The target is a DUF7660 domain-containing protein from Bacteroidota.

Target sequence: MTRKDFIEVVKNLNTDLRKNPDKWENNSLNDYLEAISRYTEEIQAFYDNTNQNINSEIPSWKIFADILKGASIYE

Starting antibody Fv, numbered sequentially along each chain: VH: EVQLVQSGAEVKKPGESLKISCKGSGYTFTGYSIAWVRQMPGKGLEWMGMILVRRGRPRYSPSFQGQVTISADKSITTAYLQWSSLKASDTAMYYCARQRNILQNGSSYWGQGTLVTVSS VL: DIVMTQTPLSSPVTLGQPASISCRSSQSVVDIFGLALLSWLQQRPGQPPRLLIYKGSFRASGVPDRFSGSGAGTDFTLKISRVEAEDVGVYYCMQDDYNSSTFGGGTKVEIK

Structure prediction before any mutation:
């Protein structure tokens, strides 16, 4: 994933929040920021459970994008 | 070790109230949802609803909306399924299950079941 | 809301032979990553259900590799490559989402 791809992920998340706010568990800034921190702790389990050979201790644009996507609905 | 331990079997009469419990241990209770599943004798599984423990927010299957109450007490890591007035048709096995957020479904843990018998 | 249709209702199988179970949902549901929100559960006689497959095709921890899940959209399949005696039980598909879940009607696998 490139930096350009990450920018598109963020733009798409913003559009989705505007169009479908009720589908986001975390649709306020406070809730979303809190969910980002919690999901970041759990993201390694997601990669393990979906057979992705990714070490979440090594930062990348893909991991950042996945965190932002998951935080929208992470309970 | 992750465990869900349910309260014991119940024999009740129609019209009585009942609250059964599901105590979780060996994990961070607020990190998961707890679902309740009914299995009537000789029948399949029916998802009744769940509680998002972190927010204390229950969600119900349309078939069970208004028929039961799902709740949790974070301080004792326990989820509850509750009837205000039992019917004979409530006779069933009831399971609790730990549901992870749908992003993290890689394992699941189930309680042993609580048999509820409602008869005159 | 979501209707899950499972076939066959019963699958008698000779030991060591394959079994195949189909599940059709009335709607396609995927998570934010595009992974199917479909699970397969096994219930052995007298036991609670146990997760076999999640997100359409991933095996849960401790599940033998003779179990495989496939499919996309609204059509999903669970396969057991070589049925063993311990595989006797009822198998359920389940469509998960954030707000609710729905089970299929179940498929009984038995040794003939």

All structures and binding effects described here are predicted by computation, and none is measured in a laboratory.

Round 1. Heavy-chain Arg55 forms salt bridges with target Glu25 and Asp31 and hydrogen-bonds to Asn26, while heavy-chain Leu103 rests against target Tyr39, Gly70, Ile73 and Tyr74. What do R55H and L103F do together?

Result: The variant is predicted to bind worse, so the starting design stays. Its placement on the target is too uncertain for contacts to explain the loss.

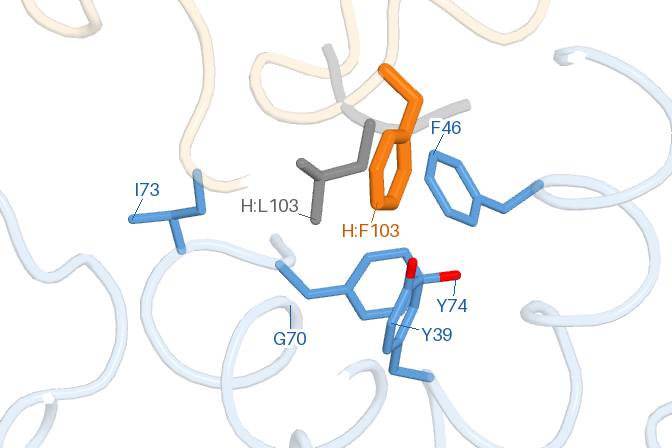
Heavy-chain L103F near target Tyr39, Ile73 and Tyr74, with the old side chain gray, the new one orange and target residues blue. Here and below, any dashes link polar atoms that lie close in one sampled model; some don't hold up in repeat predictions, and the text doesn't count them.

Round 2. Heavy-chain Arg57 forms a salt bridge with target Glu25, and light-chain Phe58 lies against target Thr50 and Asn51. What follows from R57I with F58Y?

Result: Predicted affinity is about the same, and neither edit is kept. Ile57 makes no lasting contact, Tyr58 retains target Thr50, and heavy-chain Asn105 meets target Asn49. The Arg57 salt bridge may be dispensable.

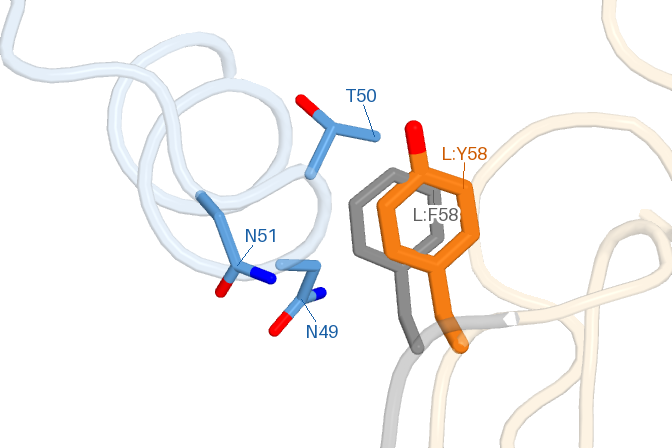
Light-chain F58Y beside target Asn49, Thr50 and Asn51.

Round 3. Light-chain Phe33, in CDR-L1, sits against the target's helical residues Phe46, Asp66 and Lys69. What does adding a hydroxyl through F33Y do?

Result: The variant is predicted to bind better and becomes the best design so far. Tyr33 keeps the ring's contacts and adds hydrogen bonds to target Tyr39 and the backbone of Asp66 and Gly70. Light-chain Ile32 also reaches target Ile73. The hydroxyl probably helps by finding polar partners without sacrificing packing.

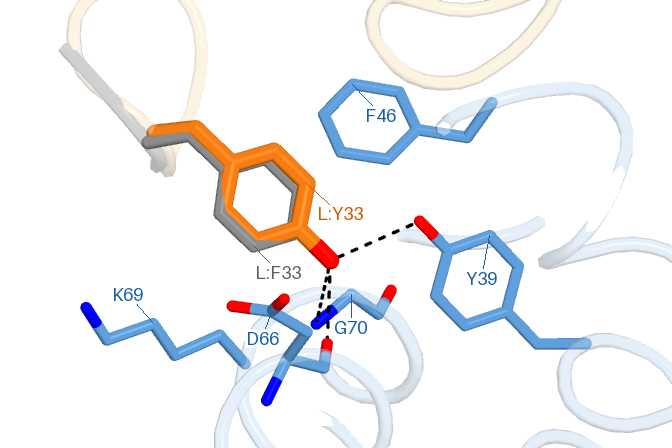
Light-chain F33Y among target Tyr39, Phe46, Asp66, Lys69 and Gly70.

Round 4. In CDR-H2, heavy-chain Leu52 touches target Glu75, and heavy-chain Arg55 pairs with target Glu25 and hydrogen-bonds to Asn26. How do L52E and R55Y fare?

Result: Predicted affinity decreases, and both edits are dropped. Tyr55 keeps the hydrogen bond and touches target Asp31 but cannot form the salt bridge, while Glu52 sits close to target Glu25. Making the loop more negative probably suits this acidic patch poorly.

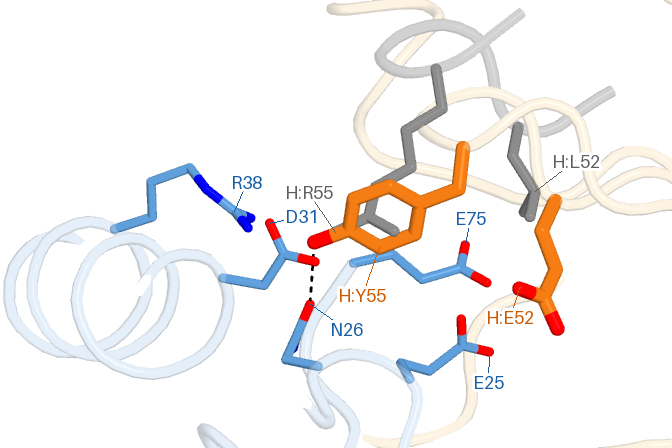
Heavy-chain R55Y and L52E near target Glu25, Asn26, Asp31 and Glu75.

Round 5. Light-chain Tyr54, a framework residue, leans on target Asn49 and hydrogen-bonds to its backbone. What if Y54S accompanies heavy-chain R55Q, which replaces the arginine engaging target Glu25 and Asn26?

Result: This is a poorer predicted binder and is set aside. Gln55 only grazes target Glu25, and Ser54 has no stable contact. Either loss could be responsible.

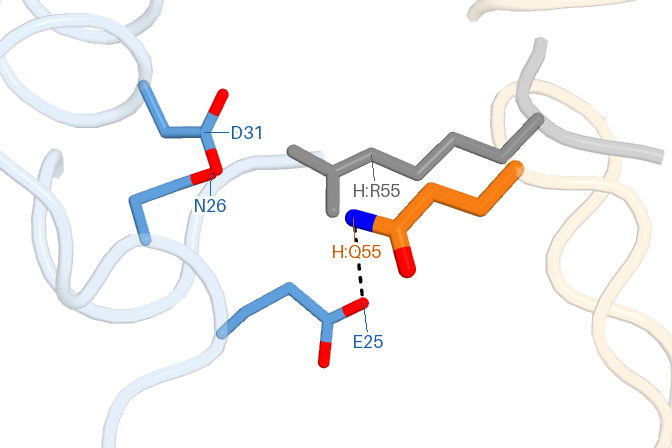
Heavy-chain R55Q with target Glu25, Asn26 and Asp31.

Round 6. In the best design so far, heavy-chain Leu103 contacts target Tyr39 and Tyr74, and heavy-chain Arg55 holds target Glu25 and Asn26. What is the effect of R55H with L103R?

Result: The variant is predicted to bind far more weakly and is discarded. His55 touches target Glu25 and Asp31 without a salt bridge, heavy-chain Arg57 loses its own bridge, and Arg103 finds no steady partner. A charge likely fits badly on the hydrophobic surface that leucine covered, though the two edits are not tested separately.

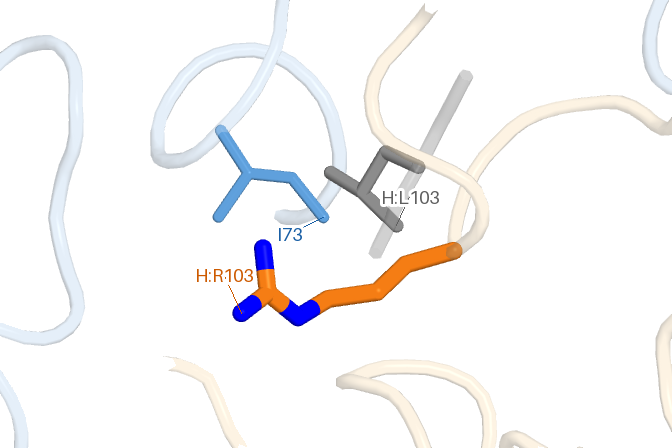
Heavy-chain L103R near target Ile73, with the old binder overlaid on the new pose.

Round 7. Light-chain Phe58, in CDR-L2, covers the target's loop residues Thr50 and Asn51. What does F58Y do alone?

Result: Predicted affinity is essentially unchanged, so Phe58 stays. Tyrosine touches the same residues, and its hydroxyl appears to add nothing here.

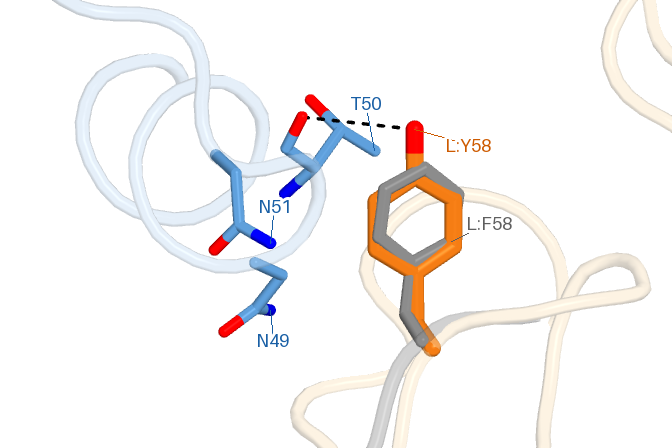
Light-chain F58Y with target Asn49, Thr50 and Asn51.

Round 8. Heavy-chain Leu52 rests on Glu75, the last residue of the target sequence. What happens when L52G removes the side chain?

Result: The variant is predicted to bind worse, and leucine is retained. Gly52 scarcely reaches target Glu75. Lost packing is a likely cause, and glycine may also loosen the loop.

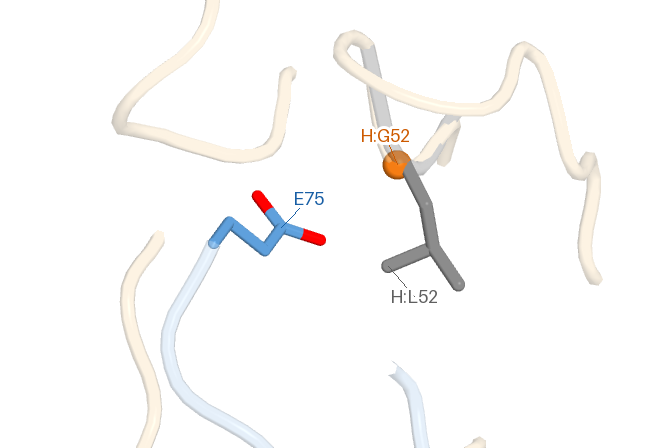
Heavy-chain L52G near target Glu75, with the old binder overlaid on the new pose.

Round 9. Heavy-chain Asn105, in CDR-H3, only brushes target Asn49. How does N105D affect the prediction?

Result: The variant is predicted to bind about as well and is not adopted. Despite some shifts in contacts elsewhere, Asp105 stays just as marginal, which may be why its charge is tolerated.

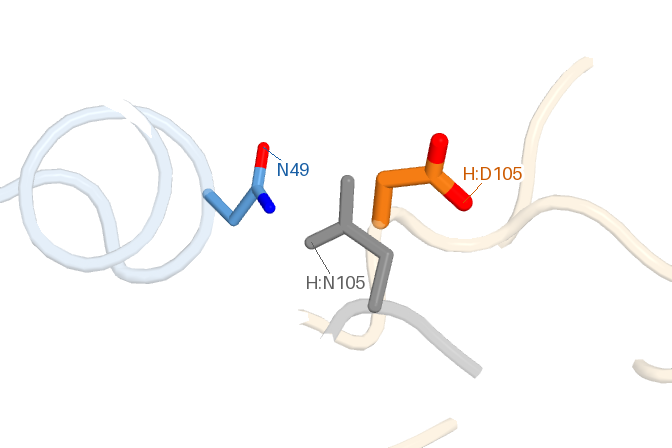
Heavy-chain N105D beside target Asn49.

Round 10. Heavy-chain Leu52 lies on target Glu75, and heavy-chain Arg55 bonds with target Glu25 and Asn26. What comes of L52Y with R55N?

Result: Predicted affinity decreases, so neither edit is kept. Tyr52 touches target Glu25 and Glu75, while Asn55 offers Glu25 a neutral hydrogen bond. The added packing perhaps cannot replace the salt bridge, although the tyrosine could carry its own cost.

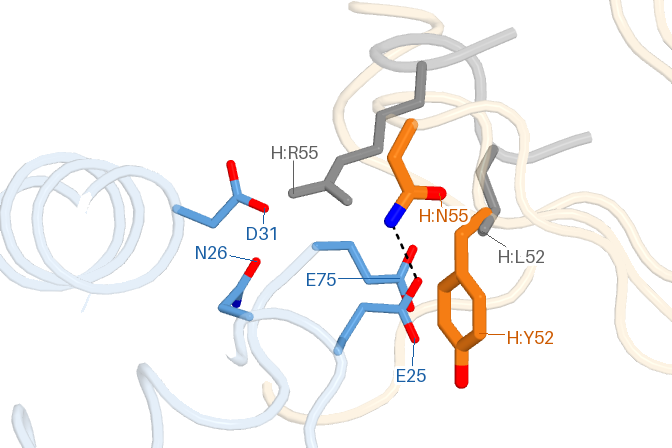
Heavy-chain R55N and L52Y near target Glu25, Asn26, Asp31 and Glu75.

Round 11. Light-chain Ile32 sits against target Lys69 and Ile73. What does the larger side chain of I32W do?

Result: The variant is predicted to bind more weakly, and Ile32 stays. Trp32 keeps target Lys69 and reaches Leu13 and Asp16, but gives up Ile73. The ring may be too bulky to settle where isoleucine does.

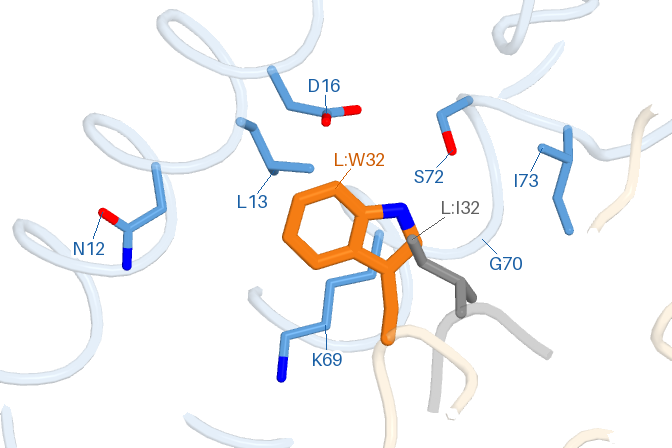
Light-chain I32W among target Leu13, Asp16, Lys69 and Ile73.

Round 12. Heavy-chain Ser33 lightly touches target Glu75. Light-chain Tyr33 lies against target Phe46 and Lys69 and hydrogen-bonds to Tyr39, Asp66 and Gly70. How do heavy-chain S33W and light-chain Y33R fare?

Result: This is a far poorer predicted binder and is dropped. The complex cannot be modelled reliably, so the new contacts are unknown. Losing the tyrosine's network and crowding by tryptophan are both plausible causes.

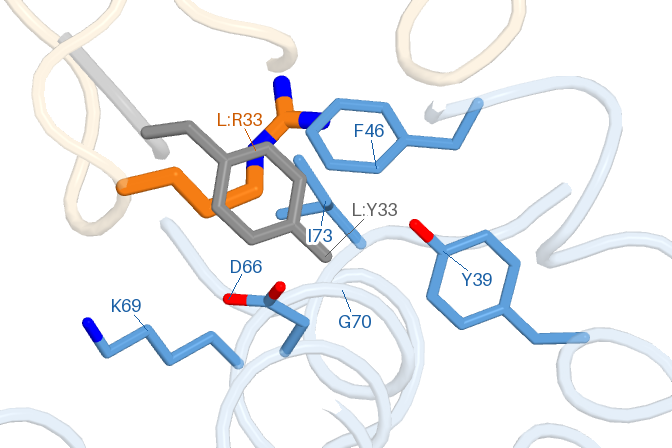
Light-chain Y33R near target Tyr39, Phe46, Asp66 and Lys69.

Round 13. Heavy-chain Gln104 and Gly106, both in CDR-H3, make no consistent target contact in the best design so far. What do Q104I and G106K do?

Result: Predicted affinity increases, and both edits are carried forward. Ile104 packs against target Glu42, Ala45, Phe46 and Tyr74, and its backbone hydrogen-bonds to target Asn49, which Lys106 also touches. Heavy-chain Arg59 gains a salt bridge with target Glu75, while heavy-chain Ile102 and light-chain Ile32 lose target Ile73. Covering more nonpolar surface probably helps, but neither edit can be credited alone.

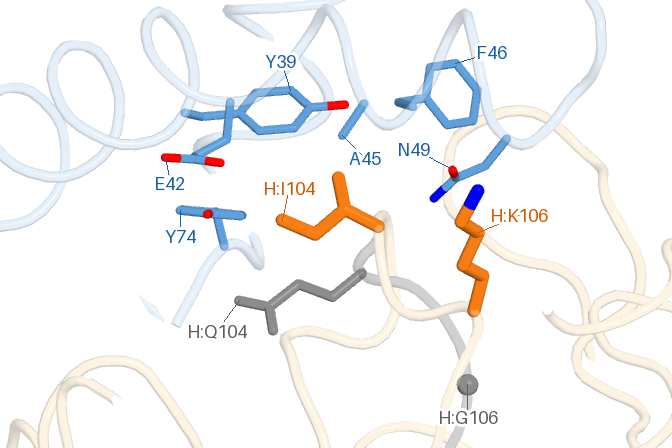
Heavy-chain Q104I and G106K with target Glu42, Ala45, Phe46, Asn49 and Tyr74.

Round 14. Light-chain Phe58 still contacts target Thr50 and Asn51. What does F58Y do alongside the altered CDR-H3?

Result: Predicted affinity stays about level, and the edit is left out. Tyr58 touches only target Thr50, suggesting that the Asn51 contact matters little.

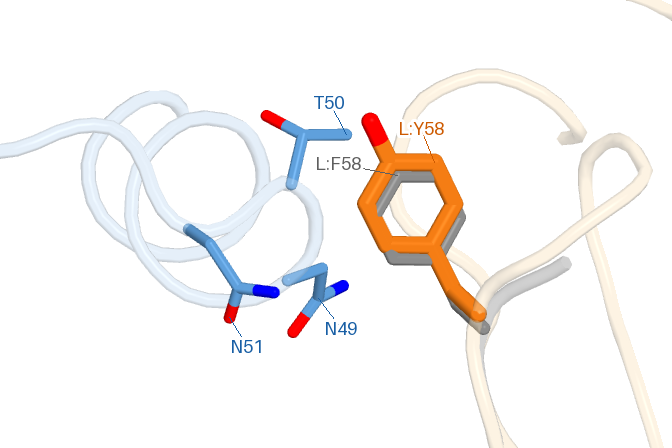
Light-chain F58Y next to target Asn49, Thr50 and Asn51.

Round 15. Light-chain Tyr54 both rests on target Asn49 and hydrogen-bonds to its backbone. What happens when Y54F removes the hydroxyl?

Result: The variant is a comparable predicted binder, and Tyr54 remains. Phe54 loses the hydrogen bond but still lies against target Asn49, so the ring seems to supply most of what this position offers.

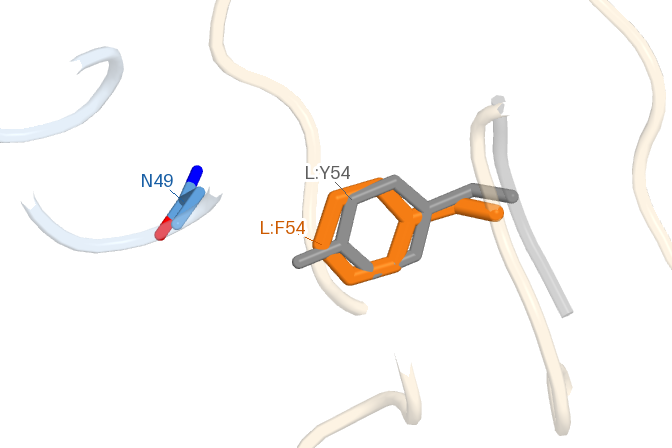
Light-chain Y54F beside target Asn49.

Round 16. Light-chain F58S puts a small polar side chain in place of the ring lying on target Thr50 and Asn51. What is the outcome?

Result: The variant is predicted to bind far worse and is discarded. Ser58 loses both partners and only skims target Asn49. Light-chain Leu35 also loses target Thr50, and heavy-chain Arg59 its bridge to target Glu75. Since tyrosine is tolerated, this position probably needs a broad packing surface.

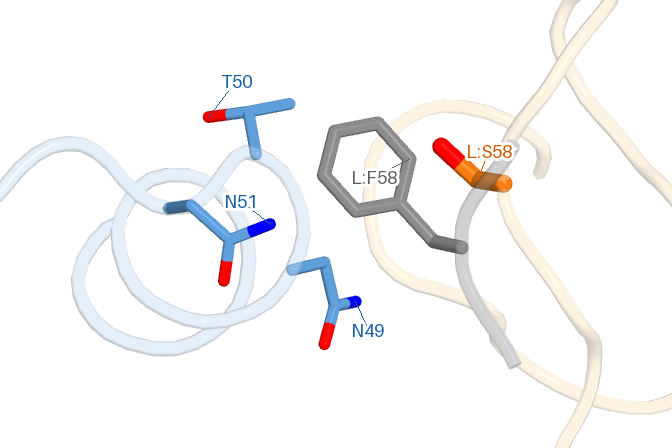
Light-chain F58S near target Asn49, Thr50 and Asn51.

Round 17. Light-chain Ile32 now touches only target Lys69, while light-chain Phe58 meets target Thr50 and Asn51. What do I32V and F58Y do together?

Result: The variant is predicted to bind more tightly, and both edits are kept. Val32 contacts target Lys69 and Ile73, and Tyr58 rests on target Thr50. F58Y alone makes little difference to the same design in round 14, which points to valine, alone or in concert with the tyrosine. The shorter side chain may fit more snugly against the helix.

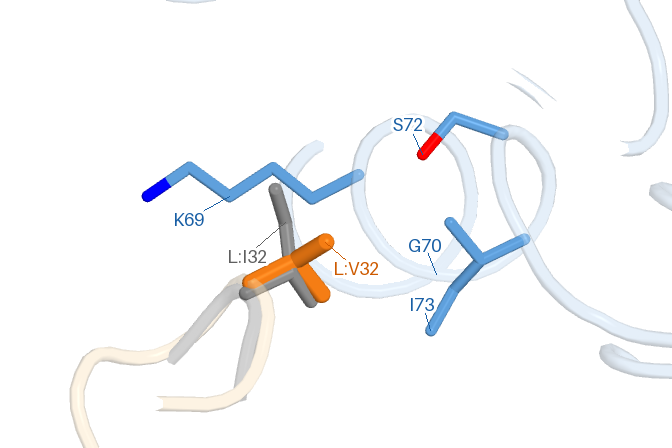
Light-chain I32V with target Lys69, Gly70, Ser72 and Ile73.

The best design overall carries heavy-chain Q104I and G106K and light-chain I32V, F33Y and F58Y. It is predicted to bind far better than the start, and its interface is modelled with confidence.

Final sequence: VH: EVQLVQSGAEVKKPGESLKISCKGSGYTFTGYSIAWVRQMPGKGLEWMGMILVRRGRPRYSPSFQGQVTISADKSITTAYLQWSSLKASDTAMYYCARQRNILINKSSYWGQGTLVTVSS VL: DIVMTQTPLSSPVTLGQPASISCRSSQSVVDVYGLALLSWLQQRPGQPPRLLIYKGSYRASGVPDRFSGSGAGTDFTLKISRVEAEDVGVYYCMQDDYNSSTFGGGTKVEIK

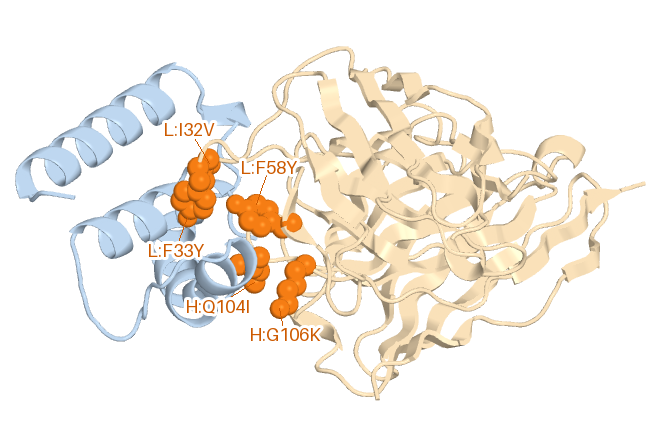
The final complex, with the target pale blue, the binder pale orange and side chains that differ from the start as orange spheres.

Against this target, the predictions favor aliphatic side chains at heavy-chain 103 and 104, covering target Tyr39, Phe46, Ile73 and Tyr74, with heavy-chain Lys106 beside target Asn49. On the light chain they favor a compact valine at 32, a hydrogen-bonding tyrosine at 33, and either phenylalanine or tyrosine at 54 and 58, against target Asn49 and Thr50.

The target's acidic residues are met by heavy-chain arginines: Arg55, Arg57 and Arg59 around target Glu25 and Glu75, and Arg100 at target Glu42. Heavy-chain Leu52 adds packing on target Glu75. Arg57 appears replaceable, whereas every variant lacking Arg55 is predicted to bind worse, although each also carries a second edit.

The predictions argue against glycine at heavy-chain 52, tryptophan at light-chain 32 and, especially, serine at light-chain 58. Less directly, paired edits caution against negative charge near target Glu25 and against arginine at heavy-chain 103 or light-chain 33.